# Designing a minibinder for a Roseimicrobium HPt domain

How can a small protein cover a greasy surface that has charged and polar groups along its edges? That is the problem posed by this site on an HPt domain-containing protein from Roseimicrobium, where hydrophobic helical faces lie beside acidic residues, an arginine and a loop. All structures and binding changes here are computed predictions, unconfirmed by measurement.

Target sequence: MSATQPAVVDEDQFLQCLTGETEIDQDLLLLSMTQCEEALAAMSQALHSGNDAAWLQATHRARGFCGTMGFARAAHLWNIAEFEAKTPEARSESMAVIRNTVEELRAELRARGYEIPDTCISPS

Starting binder: QLSKEELAEKLLELAEEFLENYEDDEDGDDYVEEFMDKVFEAIEEDYDDANDDEIEELESMYESFKSMSDEEKPYYALLFIASLNQFIKALRQ

Co-folded model of the target and the binder:
């Protein structure tokens, strides 16, 4: 990791996505966290099945929406997972780092007053 | 015809209504498409800059949304809302 890591949240980009109504923003952020968790699940499945195309699809989508939402650290790490993690070992390591970053994001959103569950993915 | 501020307020109301009522279930995809249709109807009726880069971005997302798998559609709904909020803020400047 470089000495200059992005903040967990890019404040200006993050606030641009919000309406200012806490309950509405709560629902948007819960959906966002759900999508982060879905992306990690898709990456895990792709890694264990050896499906390179599925890995790239999941990392590409997560990088994109995190960048848009202002989840700057997560977007940075998903960028590394998309373009730099080429071996199963590198991919497994990138997933572990991204999991920790998603937990940092959960804590950050909770610190801002949003109610984010420990697990946002619903059982199918 | 609506001013830019009035259009921004109308679009914000659409986004707020969508977020209040959106459910991530089988009916949600139809609701997202209906929301996007209402946004473009409002823009088409009241906004004259056909070459606005942000509108072109929103249009691209909507066309992509129509072609996405059900698993991908929540990602595109998030991207659309984020981009719409940026457009709304640009109208108010």
């Amino acid at each position: 990791m470089s000495a200059t890591q992005p903040a967990v949240v890019d404040e200006d980009q993050f606030l641009q996505c919000l309406t200012g109504e806490t309950e509405i923003d709560q629902d948007l952020l819960l959906l966002s966290m759900t999508q982060c968790e879905e992306a990690l699940a898709a990456m895990s499945q792709a890694l264990h099945s050896g499906n390179d195309a599925a890995w790239l699809q999941a990392t590409h989508r997560a990088r994109g929406f995190c960048g848009t939402m202002g989840f700057a650290r997560a977007a940075h790490l998903w960028n590394i997972a998309e373009f730099e993690a080429k071996t199963p070992e590198a991919r497994s390591e990138s997933m572990a780092v991204i999991r920790n970053t998603v937990e940092e994001l959960r804590a950050e959103l909770r610190a801002r007053g949003y109610e984010i569950p420990d697990t946002c993915i619903s059982p199918s | 015809q609506l001013s830019k501020e009035e259009l921004a307020e109308k679009l914000l109301e659409l986004a707020e209504e969508f977020l209040e009522n959106y459910e991530d279930d089988e009916d949600g995809d139809d609701y997202v498409e209906e929301f996007m249709d209402k946004v473009f109807e409002a823009i088409e009726e009241d906004y004259d800059d056909a070459n606005d880069d942000e509108i072109e971005e929103l249009e691209s997302m909507y066309e992509s949304f129509k072609s996405m798998s059900d698993e991908e559609k929540p990602y595109y709904a998030l991207l659309f809302i984020a981009s719409l909020n940026q457009f709304i803020k640009a109208l108010r400047q």

The 93-residue binder meets the target through its helices 1 and 4. Each design mutates the best design so far, initially the starting binder, and is compared with it.

## Design 1

Can you predict how Glu71 to Gln with Glu72 to Gln affects target engagement? Engagement probably weakens, so both are dropped.

On helix 4, Glu72 forms a salt bridge with target Arg61, which Glu71 only grazes. Neutral glutamines cannot supply that attraction, a possible cause of the loss, though the mutant cannot be placed reliably on the target.

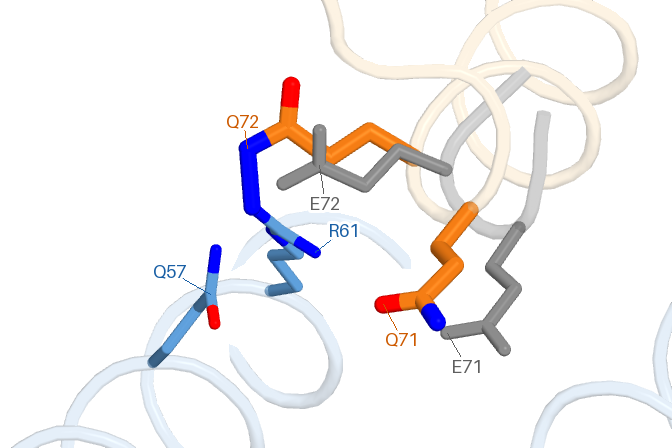
Glu71 to Gln and Glu72 to Gln near target Gln57 and Arg61, with old side chains gray, new ones orange and target residues blue. Here and below, any dashes link polar atoms that lie close in one sampled model; the text follows the consensus of the predictions, so the two can differ.

## Design 2

How does Tyr75 to Asp affect recognition of the target? Predicted recognition suffers, and the starting binder stays.

The helix 4 tyrosine lies against target Gln35, Arg61 and Phe65. The much smaller aspartate plausibly gives up that coverage, but its position is uncertain.

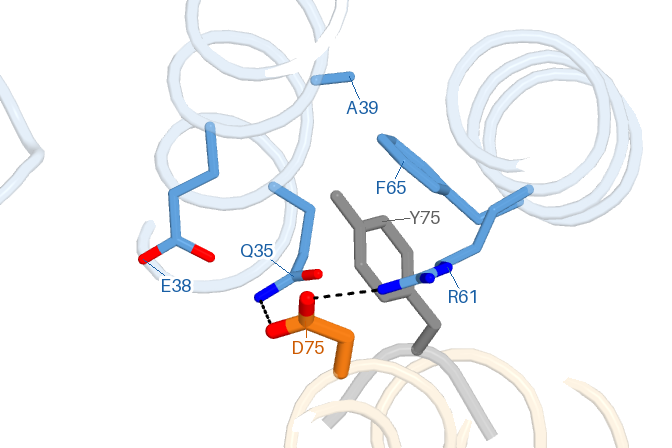
Tyr75 to Asp near target Gln35, Arg61 and Phe65.

## Design 3

Is Tyr75 to Asp with Leu78 to Ile harmful or helpful? Helpful, according to the prediction, and both are carried forward.

Asp75 forms a salt bridge with target Arg61. Nearby, Ile78 keeps leucine's contacts with target Leu28, Leu31 and Gln35 and adds Phe65 and Met69. Since Asp75 alone fares worse, isoleucine makes the difference here, perhaps because its branched shape compensates for the missing ring.

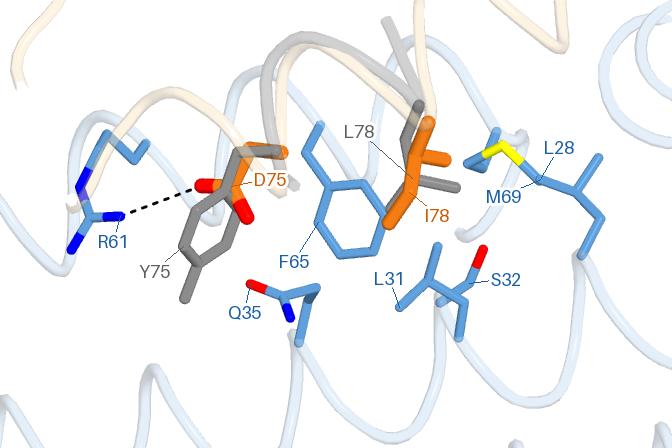
Leu78 to Ile and Tyr75 to Asp beside target Leu31, Gln35, Arg61, Phe65 and Met69.

## Design 4

What is the expected outcome of Glu16 to Tyr with Asn85 to Trp? Binding is probably greatly diminished, and neither is kept.

Glu16, on helix 1, touches target Glu23 and Ile24. Asn85, on helix 4, hydrogen-bonds to the backbone of target Cys17. Tryptophan may disrupt that bond or crowd the adjoining loop, but without a dependable model, either ring could be responsible.

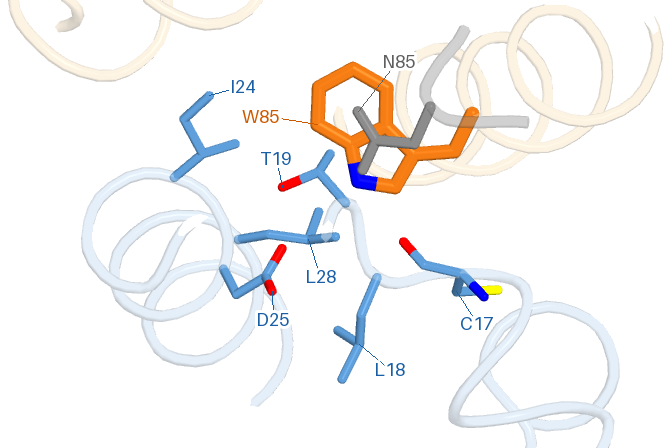
Asn85 to Trp near target Cys17, Leu18 and Thr19.

## Design 5

Does Glu20 to Asp with Lys89 to Glu push affinity up or down? Predicted affinity goes down, so both are discarded.

Lys89, on helix 4, hydrogen-bonds to the backbone of target Leu15, Gln16 and Leu18, and glutamate cannot donate such bonds. On helix 1, position 20 stays negative, where Glu20 already faces target Glu23 and Asp27. The new arrangement is unresolved, so the lost donor is only a suspect.

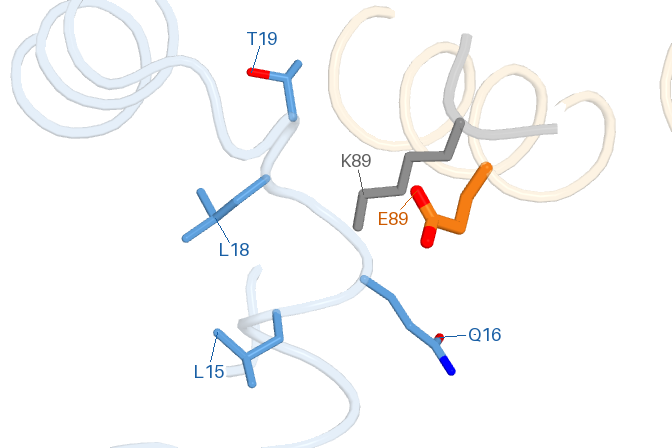
Lys89 to Glu near target Leu15, Gln16 and Leu18.

## Design 6

What would you predict for engagement after Glu20 to Arg with Glu71 to Asp? Probably little change, and neither is adopted.

Arg20 replaces repulsion with a salt bridge to target Glu23, while position 71 keeps its backbone hydrogen bond to target Arg61. Binder Asp24, however, now approaches target Glu38, and these like charges may offset the gain.

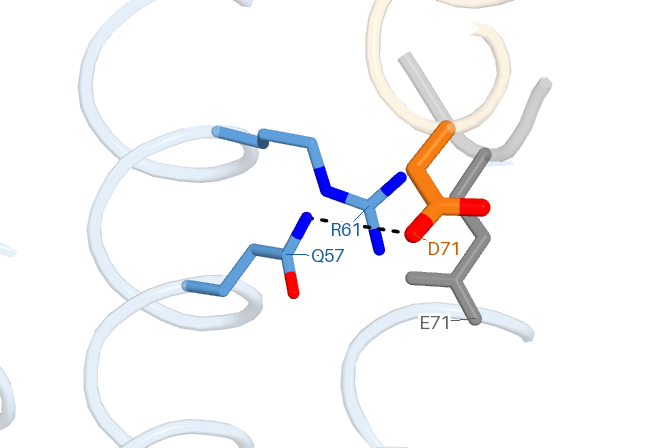
Glu71 to Asp near target Gln57 and Arg61.

## Design 7

How well does the binder recognise its target after Glu16 to Leu with Ala82 to Arg? Predicted recognition suffers badly, and both are dropped.

Leucine removes a negative charge near target Glu23 and Asp27, which seems harmless. Ala82, on helix 4, rests against target Cys17, where arginine may not fit. No trustworthy complex emerges, and neither mutation is tested alone.

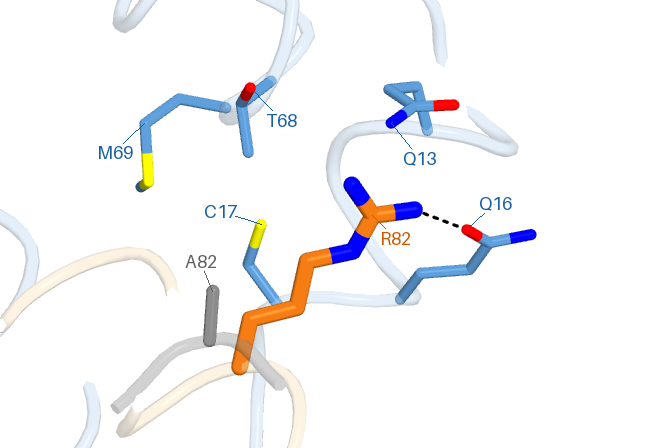
Ala82 to Arg near target Gln16, Cys17 and Thr68.

## Design 8

Would Glu16 to Arg with Leu79 to Met harm or help? The pair is predicted to help greatly and joins the best design so far.

Arg16 still touches target Ile24 but removes the like-charge pairing with target Glu23 and Asp27. On helix 4, flexible Met79 covers target Phe65 and Thr68, as leucine does. Binder Pro74 and Asp75 also gain contact with target Gln35. Charge relief and better seating may both contribute.

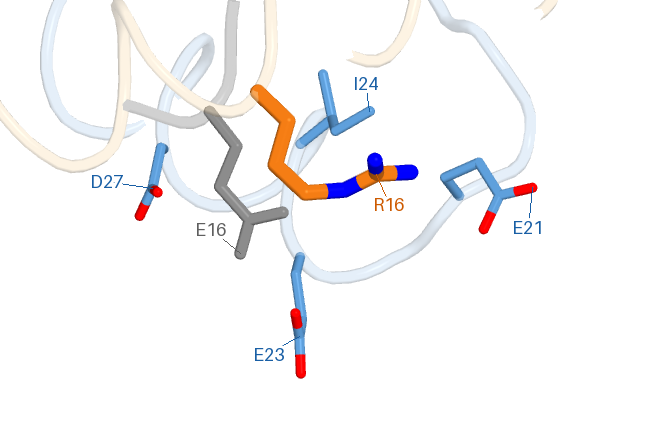
Glu16 to Arg near target Glu21, Glu23, Ile24 and Asp27.

## Design 9

What binding outcome do you expect from Met79 to Ser? Probably much weaker binding, so methionine stays.

Serine hardly reaches target Phe65 and Thr68, and binder Pro74 and Asp75 lose their contacts with target Gln35. A large hydrophobic side chain here seems to seat this whole stretch of helix.

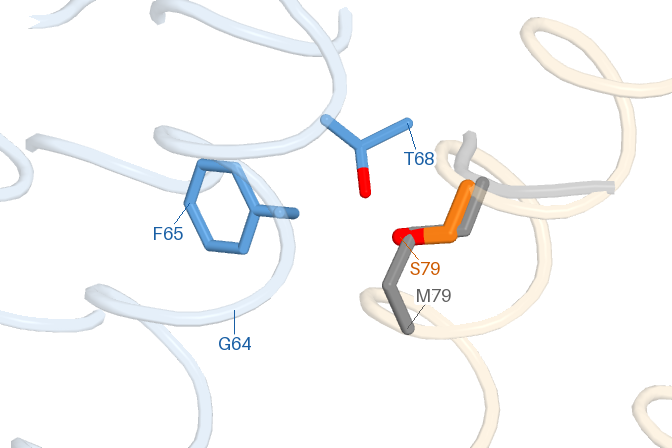
Met79 to Ser beside target Gly64, Phe65 and Thr68.

## Design 10

Which way does Asp75 to Ser with Ala82 to Gly move affinity? Neither way, by prediction, and the pair is set aside.

Ser75 loses the salt bridge to target Arg61 but still touches it and hydrogen-bonds to target Gln35. Gly82 only brushes target Cys17, while binder Met79 gains contact with target Gly64. The salt bridge appears dispensable in this combination.

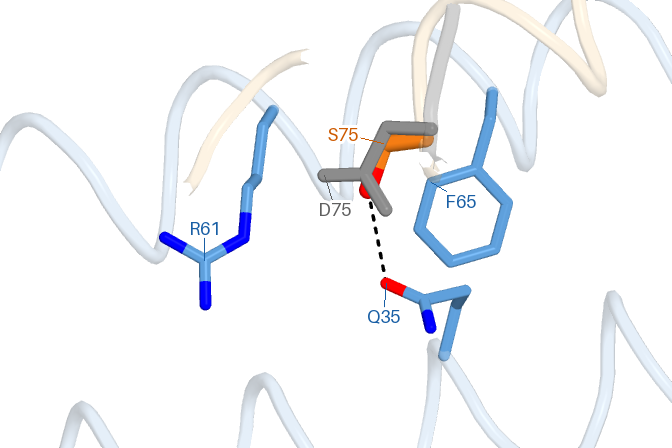
Asp75 to Ser beside target Gln35, Arg61 and Phe65.

## Design 11

Can you predict the effect of Leu19 to Ile with Glu72 to Arg on engagement? It probably weakens sharply, and neither is kept.

Leu19, on helix 1, nestles against target Ile24, Asp27 and Leu28, while Glu72 touches target Arg61. Different branching could spoil the first contact, and positive charge could repel the arginine. The modelled placement is too uncertain to distinguish these explanations.

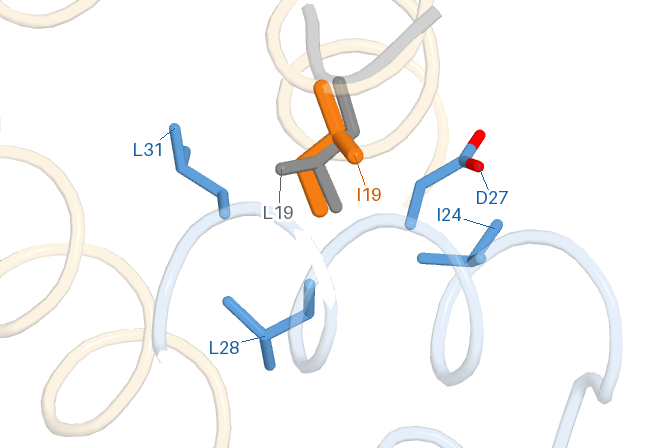
Leu19 to Ile near target Ile24, Asp27 and Leu28.

## Design 12

What does Lys89 to Asn do to recognition? Predicted recognition improves, and asparagine is carried forward.

Asn89 keeps the hydrogen bond to the backbone of target Leu18 and loses the one to Leu15. Binder Arg92 gains a bond to the backbone of target Thr19. A shorter donor may let the helix end settle against the loop.

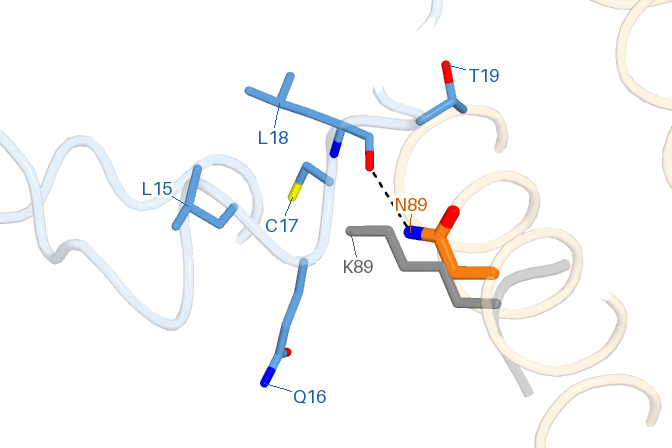
Lys89 to Asn beside target Leu15, Leu18 and Thr19.

## Design 13

Is Glu20 to Ala with Glu23 to Leu helpful or harmful? Helpful, the prediction suggests, and both are kept.

Ala20 removes a negative charge near target Glu23. The binder's own Glu23, also on helix 1, has no lasting contact, whereas Leu23 lies against target Asp27 and Leu31. Binder Arg16 also gains a salt bridge to target Glu21. Less repulsion and more hydrophobic coverage are both plausible benefits.

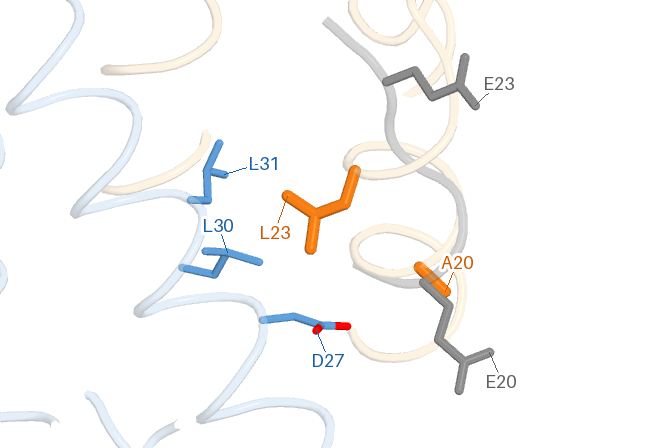
Glu23 to Leu and Glu20 to Ala near target Asp27, Leu30 and Leu31, with the old binder laid onto the new pose.

## Design 14

What is the expected outcome of Leu12 to Ala? Binding is probably about unchanged, and leucine stays.

On helix 1, Leu12 touches target Thr19, Glu21 and Ile24. Alanine only skims the last two, and binder Arg92 loses its bond to target Thr19. These contacts apparently contribute little.

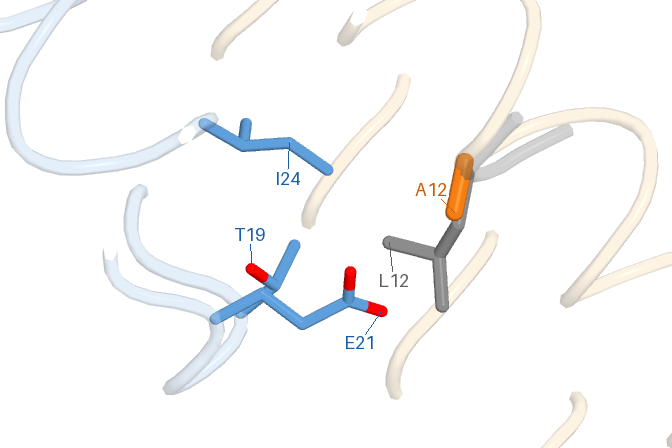
Leu12 to Ala beside target Thr19, Glu21 and Ile24.

## Design 15

Does affinity rise or fall after Phe18 to Ile with Val39 to Ala? Predicted affinity holds about level, and neither is adopted.

These positions, on helices 1 and 2, make no lasting target contact before or after. Binder Leu19 gains contact with target Leu31, while Arg16 loses its salt bridges to target Glu21 and Glu23, suggesting that those bridges are not essential.

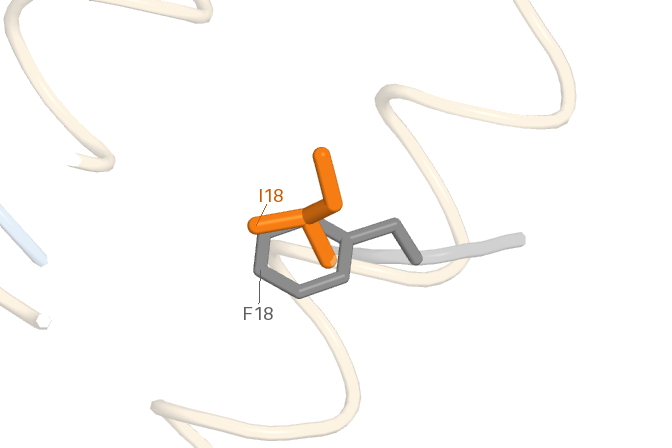
Phe18 to Ile, with no target residue close enough to draw.

## Design 16

What do you predict for engagement after Asn85 to Val? It probably weakens, so asparagine stays.

Valine touches target Cys17, Leu18 and Thr19 but cannot make asparagine's hydrogen bond to the Cys17 backbone. Added hydrophobic contact seems a poor substitute.

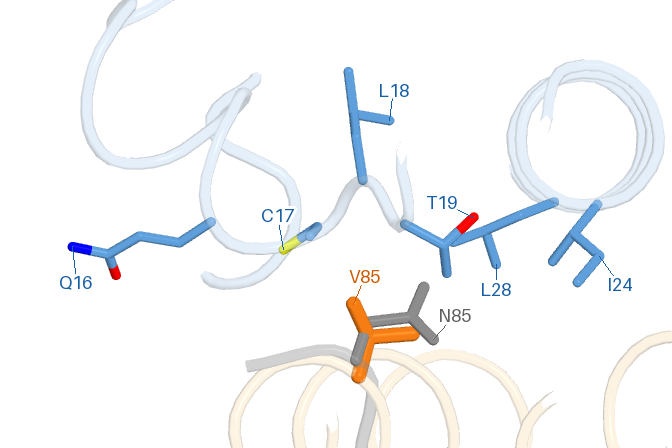
Asn85 to Val beside target Cys17, Leu18 and Thr19.

## Design 17

How does Asn85 to Ala with Gln86 to Arg affect recognition? Predicted recognition suffers, and both are dropped.

Ala85 still touches target Cys17 but loses the hydrogen bond and the contact with target Thr19. Arg86 lies against target Gln16, as glutamine does. The missing bond is the likelier cause, given the valine result, though arginine may contribute.

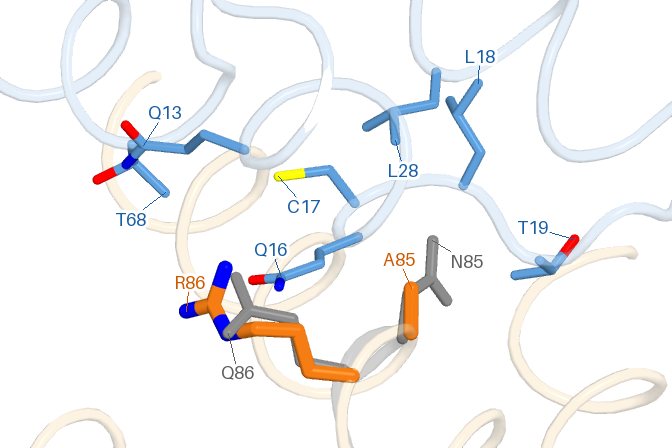
Asn85 to Ala and Gln86 to Arg near target Gln16, Cys17 and Thr19.

## What this target wants

Design 13 is the overall best, predicted to bind far better than the start. It carries Glu16 to Arg, Glu20 to Ala, Glu23 to Leu, Tyr75 to Asp, Leu78 to Ile, Leu79 to Met and Lys89 to Asn.

Final binder: QLSKEELAEKLLELAREFLANYLDDEDGDDYVEEFMDKVFEAIEEDYDDANDDEIEELESMYESFKSMSDEEKPDYAIMFIASLNQFINALRQ

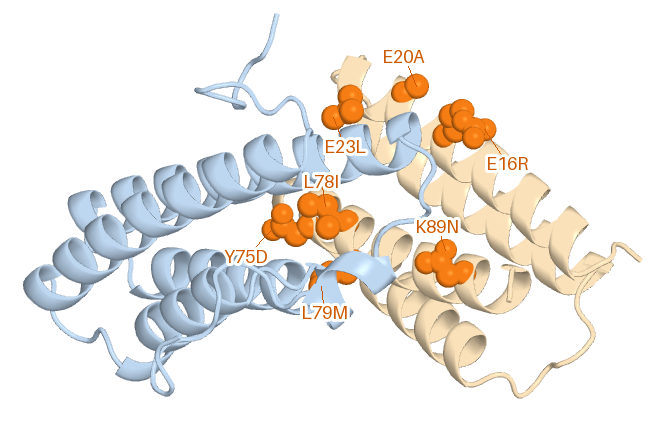
The final complex, with the target pale blue, the binder pale orange and side chains that differ from the start as orange spheres.

The predictions favor a hydrophobic centre, with binder Ile78 and Met79 covering the surface around target Phe65, and Leu19, Tyr22 and Leu23 covering target Ile24, Leu28 and Leu31. Along the target's loop, they favor short hydrogen-bond donors at binder positions 85 and 89.

Facing the target's acidic patch, the favored designs replace the glutamates at 16, 20 and 23 with arginine, alanine and leucine. Near target Arg61, they retain Glu72 and accept a small polar residue at 75 when Ile78 accompanies it.

The predictions argue against shrinking Met79 to serine or losing the hydrogen bond from Asn85. On the weaker evidence of paired mutations, they also discourage bulk at 82 or 85, negative charge at 89 and positive charge at 72.